Engineer: The target is a winged helix-turn-helix transcriptional regulator from Sphingomonas sp.: MPLRNREFELLSHLAAHPGRFVSRSRLLADIWGLAFDPGTNVVAVHISNLRAKLDRPFAYSMIEGAKGLGYRLNAV

The starting binder is a nanobody, numbered sequentially: QVQLVESGGGSVQAGGSLRLSCAASGNISGIVLMGWFRQGPGKEREGVASILVFAGLPYYTDSVKGRFTISQDNAKNTIYLQMNSLKPEDTAMYFCAGLSVPGLASRDPGLIEYWGRGTQVTVSS

Predicted complex (target, then binder):
Amino acid sequence: MPLRNREFELLSHLAAHPGRFVSRSRLLADIWGLAFDPGTNVVAVHISNLRAKLDRPFAYSMIEGAKGLGYRLNAV
Amino acid sequence: QVQLVESGGGSVQAGGSLRLSCAASGNISGIVLMGWFRQGPGKEREGVASILVFAGLPYYTDSVKGRFTISQDNAKNTIYLQMNSLKPEDTAMYFCAGLSVPGLASRDPGLIEYWGRGTQVTVSS
């Protein structure tokens, strides 16, 4: 049985439509299976972990966040 | 669990070209991203280019955009860095790095980082 990897699931979800914002609510539903937003920081924490591995080491930004829109993988 | 081996480094005159290779072996089915870092004399290590291998999406730092091209050959589990229009400032040790989903893991460990040993690129004026 494959173990769930939330960082991979998050990255894979954003990579399906590069450049398109995916809302926090959509990510909670699709990745964590939460039907509503409980006010938790779980999405933001996983985005922060991804950025530490993707953006900071490579001196460029792969993931963009925008208040009210959510997150996107940049289409470079 | 994952080994990354760089090759293709060497010496070249300014304006020249080199092609680096990074072959991945071991438990490679979980590799998500591969890329290149470099460290020049007296400088901190910096990112150069990366590719999301499952999506084929390349990314570049500004200083190499337009001159370097990252690509992949999935059949050989290898990425390439084609370096054109080389400048003396490109002189550095070039490292391959990767992010992977671990095969058998306890709780969600996130993505795991792997590094190669590096290959030297020297660009003379």
């Amino acid at each position: 049985m494959p173990l769930r990897n939330r960082e991979f699931e998050l990255l894979s979800h954003l990579a399906a439509h590069p450049g398109r914002f995916v809302s926090r609510s959509r990510l909670l539903a699709d990745i964590w299976g939460l039907a509503f937003d409980p006010g938790t920081n779980v999405v933001a924490v996983h985005i922060s972990n991804l950025r530490a591995k993707l953006d900071r080491p490579f001196a460029y930004s792969m993931i963009e966040g925008a208040k009210g829109l959510g997150y996107r993988l940049n289409a470079v | 669990q994952v080994q990354l081996v760089e090759s293709g480094g060497g010496s070249v005159q300014a304006g020249g070209s080199l092609r680096l290779s990074c072959a991945a072996s071991g438990n490679i089915s979980g590799i998500v991203l591969m890329g290149w870092f470099r460290q020049g004399p007296g400088k901190e290590r910096e990112g150069v280019a990366s590719i999301l291998v499952f999506a084929g999406l390349p990314y570049y730092t500004d200083s190499v955009k337009g001159r370097f091209t990252i690509s992949q050959d999935n059949a050989k589990n290898t990425i390439y860095l084609q370096m054109n229009s080389l400048k003396p400032e490109d002189t550095a040790m070039y490292f391959c790095a990767g992010l992977s989903v671990p095969g058998l893991a306890s709780r969600d460990p996130g993505l795991i980082e792997y590094w190669g040993r590096g290959t030297q690129v020297t660009v003379s004026s």

Analyst: Every structure and effect on binding here is computed, not measured.

Engineer: What would you expect from L33S+D108N?

Analyst: Much weaker predicted binding. In the parent sequence, CDR1's Leu33 packs against target Phe58 and Met62, while CDR3's Asp108 touches target Asn5 and hydrogen-bonds to Arg6's backbone. The candidate has no reliable placement, and either change could be responsible.

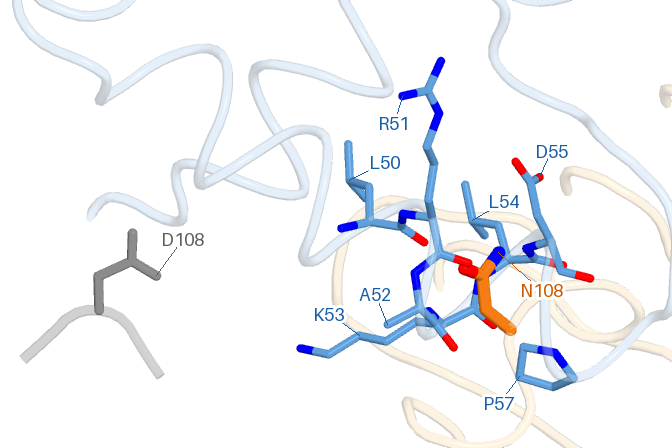
D108N near target Ala52 and Lys53, with the old side chain gray, the new orange and the target blue. These views use one predicted model apiece and draw its polar contacts as dashes; the text goes by what most predictions agree on, which may be fewer bonds.

Engineer: Up, down or flat for I28T+A105S?

Analyst: Flat, as predicted, so the parent sequence stays. CDR1 position 28 has no consistent contact either way, and CDR3 position 105 only grazes target Leu3.

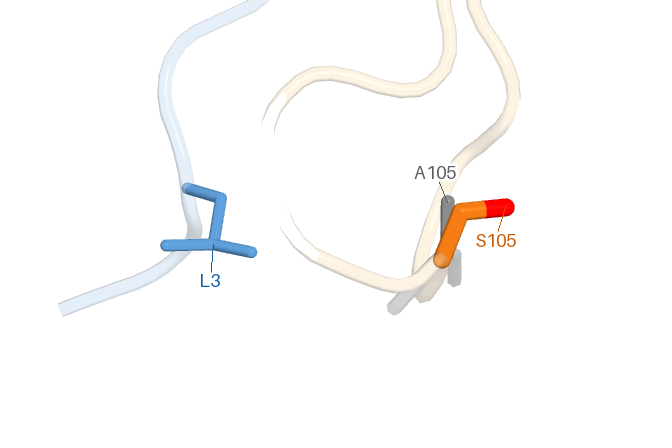
A105S beside target Leu3.

Engineer: Does G35S enhance affinity?

Analyst: Yes, predicted affinity rises, and Ser35 is carried forward. The contacts don't explain it: this CDR1 position skims target Phe58 before and after, and binder Ser50 loses its packing there.

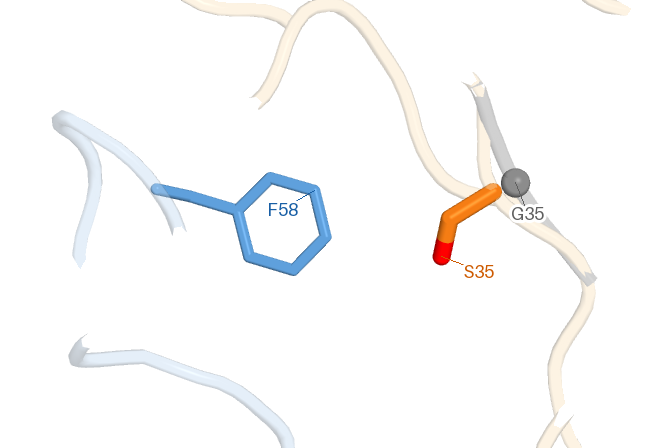
G35S beside target Phe58.

Engineer: What should I expect from S106Y+L111N in CDR3?

Analyst: Expect weaker binding. Position 106 still just brushes target Leu3. Leu111 packs on target Glu7 and makes backbone hydrogen bonds to Glu7 and Lys53, whereas Asn111 holds nothing steadily. The binder shifts and its Val101 and Gly110 lose contacts with target Asn5, suggesting a loosened loop.

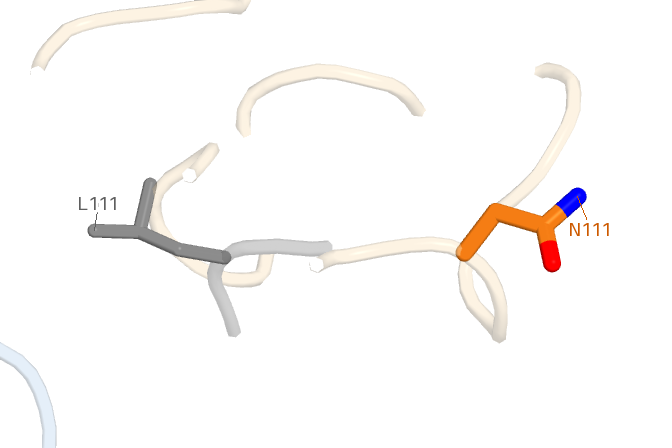
L111N, with no target residue close enough to draw.

Engineer: Which way does Y59W+G110Q move binding?

Analyst: Far down, with no dependable pose predicted. CDR2's Tyr59 lies against target Tyr60, Met62 and Val76 and hydrogen-bonds to Asn74's backbone, while Gly110's backbone bonds to target Asn5. Tryptophan lacks the hydroxyl and glutamine restricts the backbone, so either might hurt.

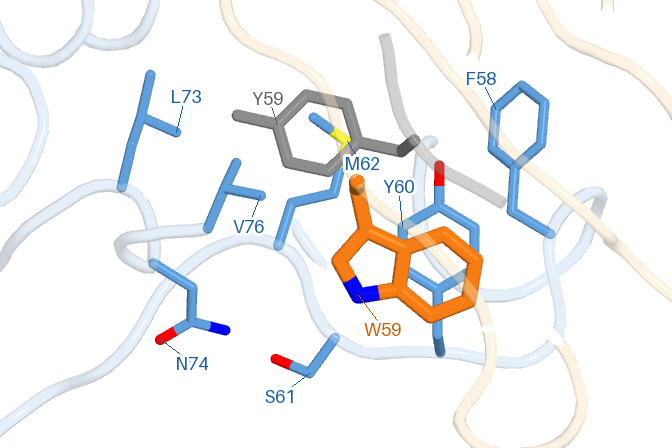
Y59W among target Tyr60, Met62, Asn74 and Val76.

Engineer: Does R107P+I112M improve on the parent sequence?

Analyst: Yes, predicted affinity is enhanced, and both CDR3 changes are kept. Pro107 gives up arginine's faint touch on target Leu3, while Met112 packs on target Phe58 where isoleucine had no stable contact. Binder Leu33, Val101 and Leu104 gain contacts with target Phe58, Asn5 and Glu7, respectively, as binder Gly110 and Leu111 lose their earlier backbone bonds. The loop appears to reseat.

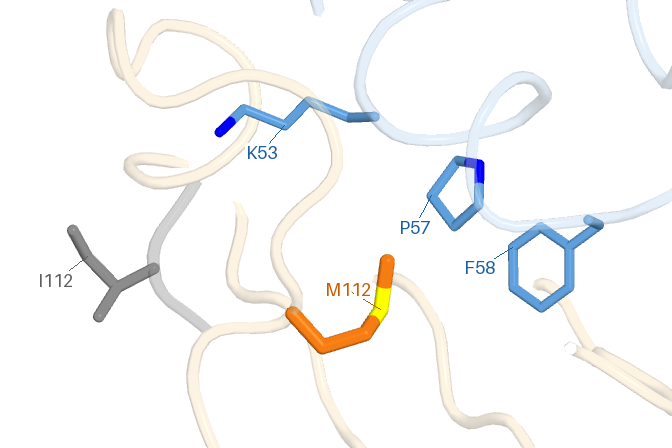
I112M near target Lys53, Pro57 and Phe58.

Engineer: What would you expect from reverting with M112I alone?

Analyst: Weaker binding, likely. Isoleucine loses target Phe58, as do binder Leu33 and Ser35, and the pose moves. So methionine matters alongside Pro107, perhaps because its unbranched chain reaches further.

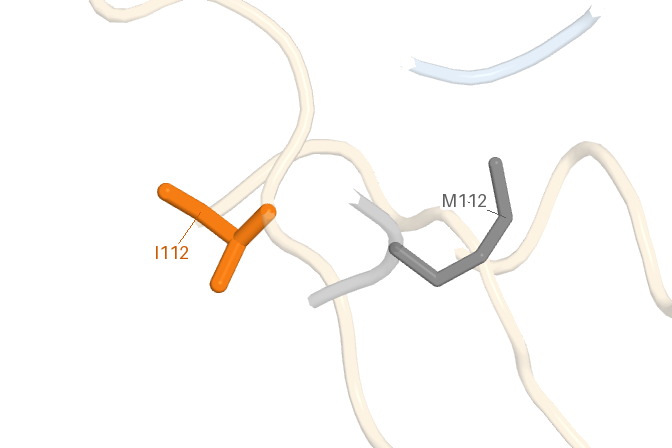
M112I, with no target residue within drawing range.

Engineer: Up, down or flat for V101F+A105Y?

Analyst: Sharply down in the prediction. Val101 packs on target Asn5 and Phe8, with a backbone bond to Asn5. Phe101 keeps Phe8 but trades Asn5 for Leu50 and Lys53, and Tyr105 loses alanine's light touch on target Asn5 and Glu7. The binder moves, possibly because two rings crowd CDR3.

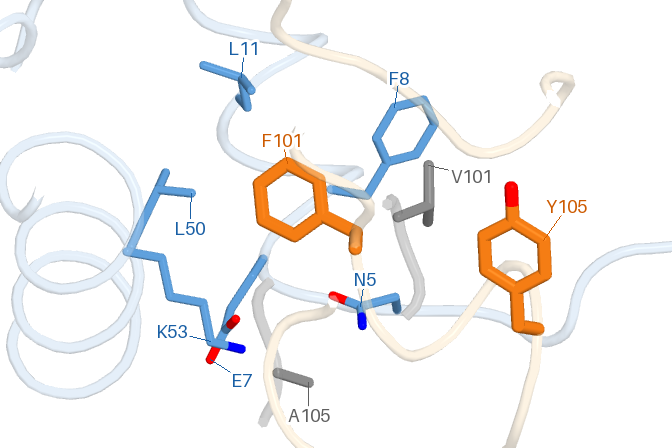
V101F+A105Y around target Asn5, Glu7, Phe8, Leu50 and Lys53.

Engineer: Is affinity enhanced by S35K+G110S?

Analyst: No, predicted affinity is greatly diminished. Lys35 retains serine's packing on target Phe58 and adds a bond to Lys53's backbone, but Ser110 lacks the backbone bond Gly110 now makes with target Ala52. The pose shifts, taking binder Leu33 and Phe37 off Phe58, which may outweigh the new bonds.

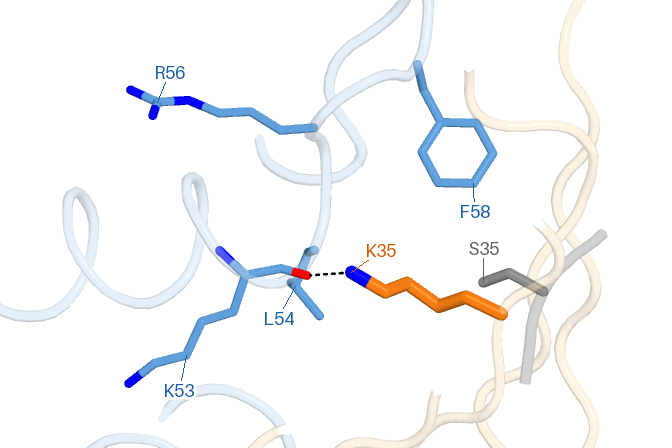
S35K near target Lys53 and Phe58.

Engineer: What should I expect from M112Y?

Analyst: Expect weaker binding. Tyrosine rests on target Pro57 instead of Phe58, while binder Leu33 loses Phe58 and binder Leu52 loses target Met62. A rigid ring seems to fit less well than flexible methionine.

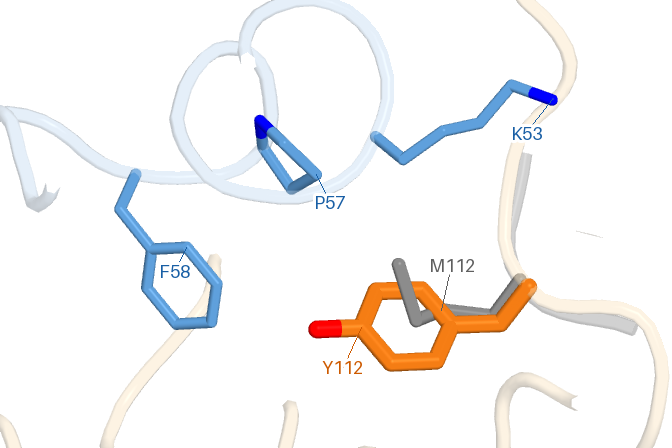
M112Y near target Pro57 and Phe58.

Engineer: Which way does S50F+G110L go?

Analyst: Down, by prediction. CDR2's Ser50 touches target Phe58 and hydrogen-bonds to Tyr60 through side chain and backbone. Phe50 packs on both and on Met62, but forfeits the bonding. Leu110 loses the bond to target Ala52 and only grazes Lys53. Either loss could be the cost.

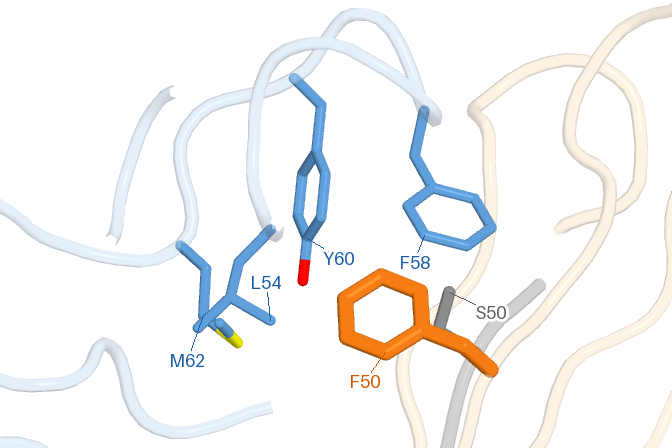
S50F among target Phe58, Tyr60 and Met62.

Engineer: Does D108N+L111F enhance affinity?

Analyst: No, computed affinity falls steeply. Phe111 packs on target Lys53, which leucine only skimmed, but Asn108 loses Asp108's backbone bond to that lysine. Binder Leu33, Leu52 and Thr61 also shed contacts. Removing a negative charge near lysine may hurt, though neither change is isolated.

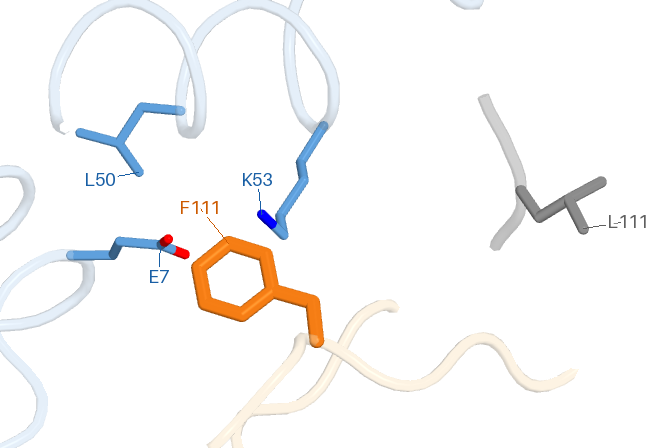
L111F near target Glu7, Leu50 and Lys53.

Engineer: What would you expect from S35G+A105S?

Analyst: Stronger binding, probably, and this becomes the parent sequence. Gly35 contacts target Phe58 more lightly than serine, but Ser105 hydrogen-bonds to target Asn5 and Glu7, which alanine only brushed. Binder Leu57 and Leu104 pick up target Ala15 and Leu54, respectively. The hydroxyl plausibly helps now that the loop offers it partners, unlike earlier, but the pair shares the credit.

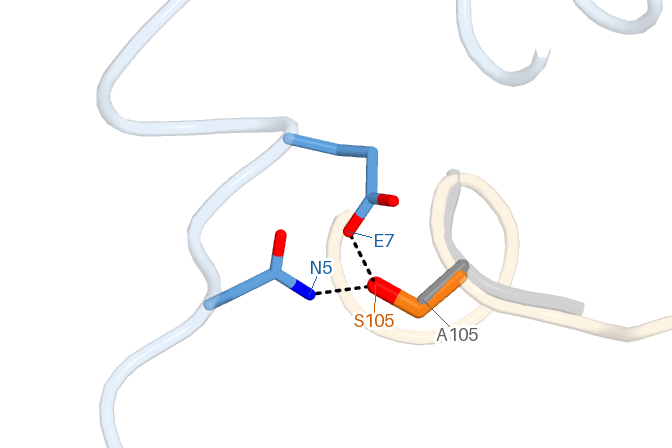
A105S beside target Asn5 and Glu7.

Engineer: Up, down or flat for P58R?

Analyst: Far down, as modelled. CDR2's Pro58 packs on target Val76, which arginine hardly reaches. Binder Ser106 also loses its backbone bond to target Lys53, and Met112 its current packing on target Pro57. Proline may brace CDR2 as well as supplying a nonpolar contact.

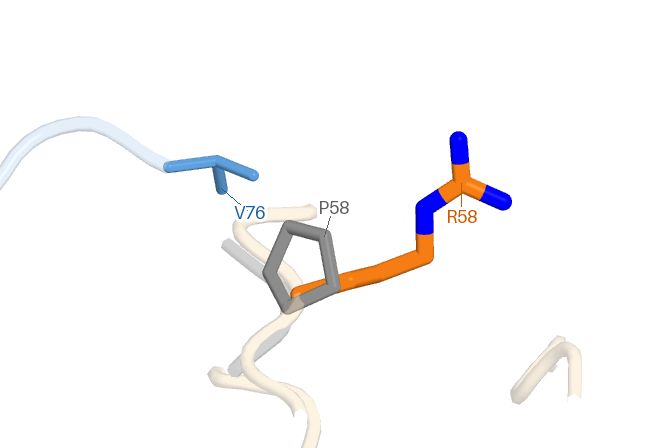
P58R beside target Val76.

Engineer: Does Y59V+L99D improve affinity?

Analyst: No, predicted affinity is much lower, with no trustworthy pose. Valine lacks the ring and hydroxyl Tyr59 presents to target Tyr60, Met62, Val76 and Asn74. CDR3's Leu99 packs on target Lys53, and offering that lysine an opposite charge doesn't rescue the pair.

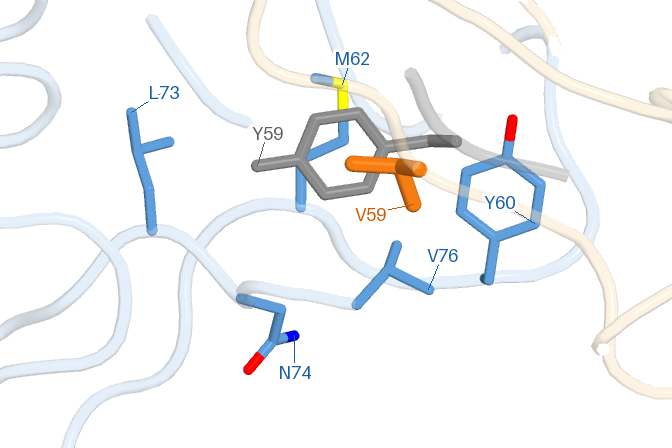
Y59V among target Tyr60, Met62, Asn74 and Val76.

Engineer: What should I expect from L99G?

Analyst: Expect much weaker binding, without a convincing placement. Glycine removes the side chain lying against target Lys53. Leucine probably covers the lysine's hydrocarbon stem and supports CDR3, jobs that would suit neither glycine nor aspartate.

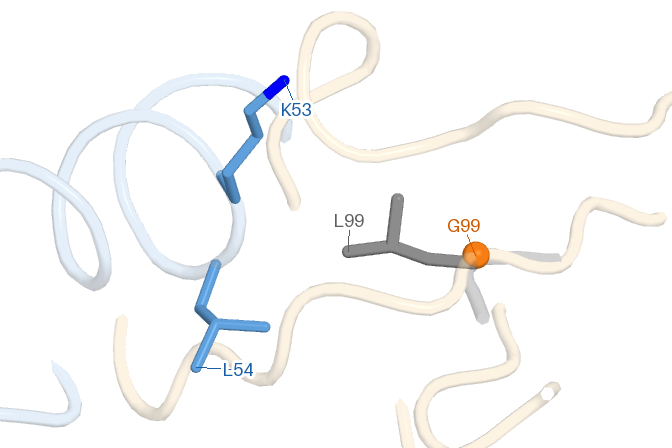
L99G near target Lys53 and Leu54.

Engineer: Which way does V101Y move binding?

Analyst: Steeply down in the prediction. Tyrosine keeps valine's packing on target Asn5 and Phe8 and adds packing and a hydrogen bond with Glu7. However, the backbone bond to Asn5 disappears, binder Leu104 loses Glu7, and binder Ser105 loses Asn5. As with phenylalanine, the ring seems to disrupt a close-fitting loop.

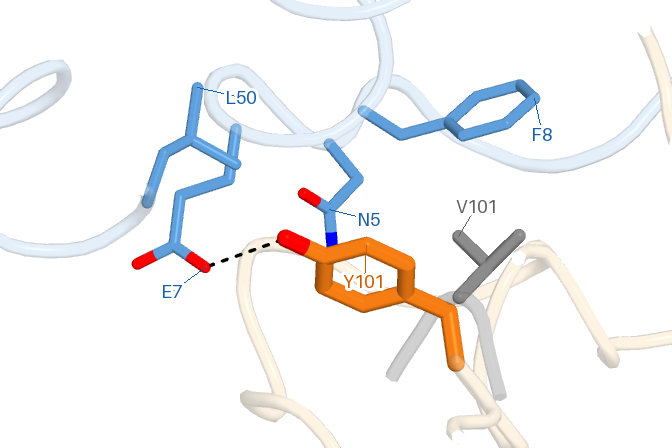
V101Y among target Asn5, Glu7 and Phe8.

Engineer: Is affinity enhanced by F54Q+G110M?

Analyst: No, it is predicted to drop greatly, with no credible pose. CDR2's Phe54 covers target Phe8, Leu11, Ser12 and Ala15, a mostly nonpolar helix face that probably suits glutamine poorly. Methionine also replaces the glycine bonded to target Ala52, so the blame can't be divided.

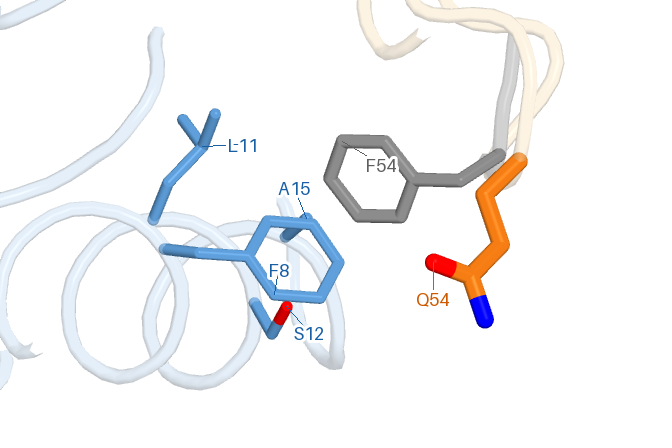
F54Q against target Phe8, Leu11, Ser12 and Ala15.

Engineer: Which design is best overall?

Analyst: The one carrying A105S+R107P+I112M, with Gly35 restored: QVQLVESGGGSVQAGGSLRLSCAASGNISGIVLMGWFRQGPGKEREGVASILVFAGLPYYTDSVKGRFTISQDNAKNTIYLQMNSLKPEDTAMYFCAGLSVPGLSSPDPGLMEYWGRGTQVTVSS

Its predicted binding is far better than the starting binder's, with moderate confidence in the interface.

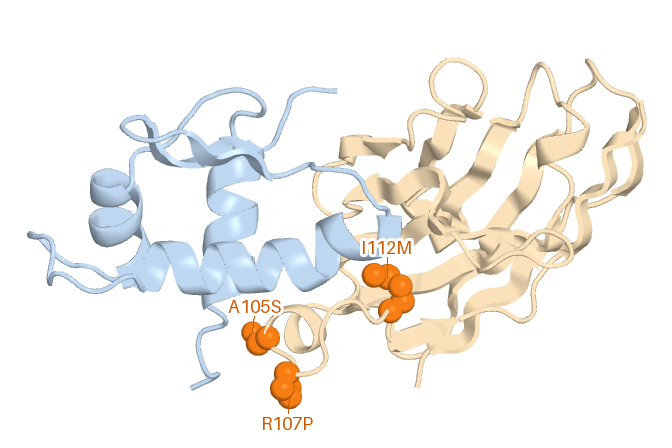
The final complex, target pale blue and binder pale orange, with side chains that differ from the start as orange spheres.

Engineer: What does this target want from a binder?

Analyst: The predictions favor nonpolar cover on two patches. Binder Val32, Leu52, Phe54 and Leu57 cover the region around target Phe8, Leu11 and Ala15, while binder Leu33, Phe37 and flexible Met112 meet target Pro57 and Phe58. Nearby, binder Pro58 rests on target Val76, and binder Ser50 and Tyr59 combine packing with hydrogen bonds to target Tyr60 and Asn74, respectively.

In CDR3 they favor leucine at 99 against target Lys53, compact valine at 101, leucine at 104, and a small hydroxyl at 105 for target Asn5 and Glu7. The loop, with Pro107, makes backbone bonds from Ser106 and Asp108 to target Lys53 and from Gly110 to target Ala52.

They disfavor aromatics at binder position 101, isoleucine or tyrosine at 112, arginine at 58 and stripping away Leu99. Replacing Tyr59, Asp108 or Gly110 also looks risky, though those changes only appear in pairs. Above all, avoid gaining one contact at the expense of its neighbors.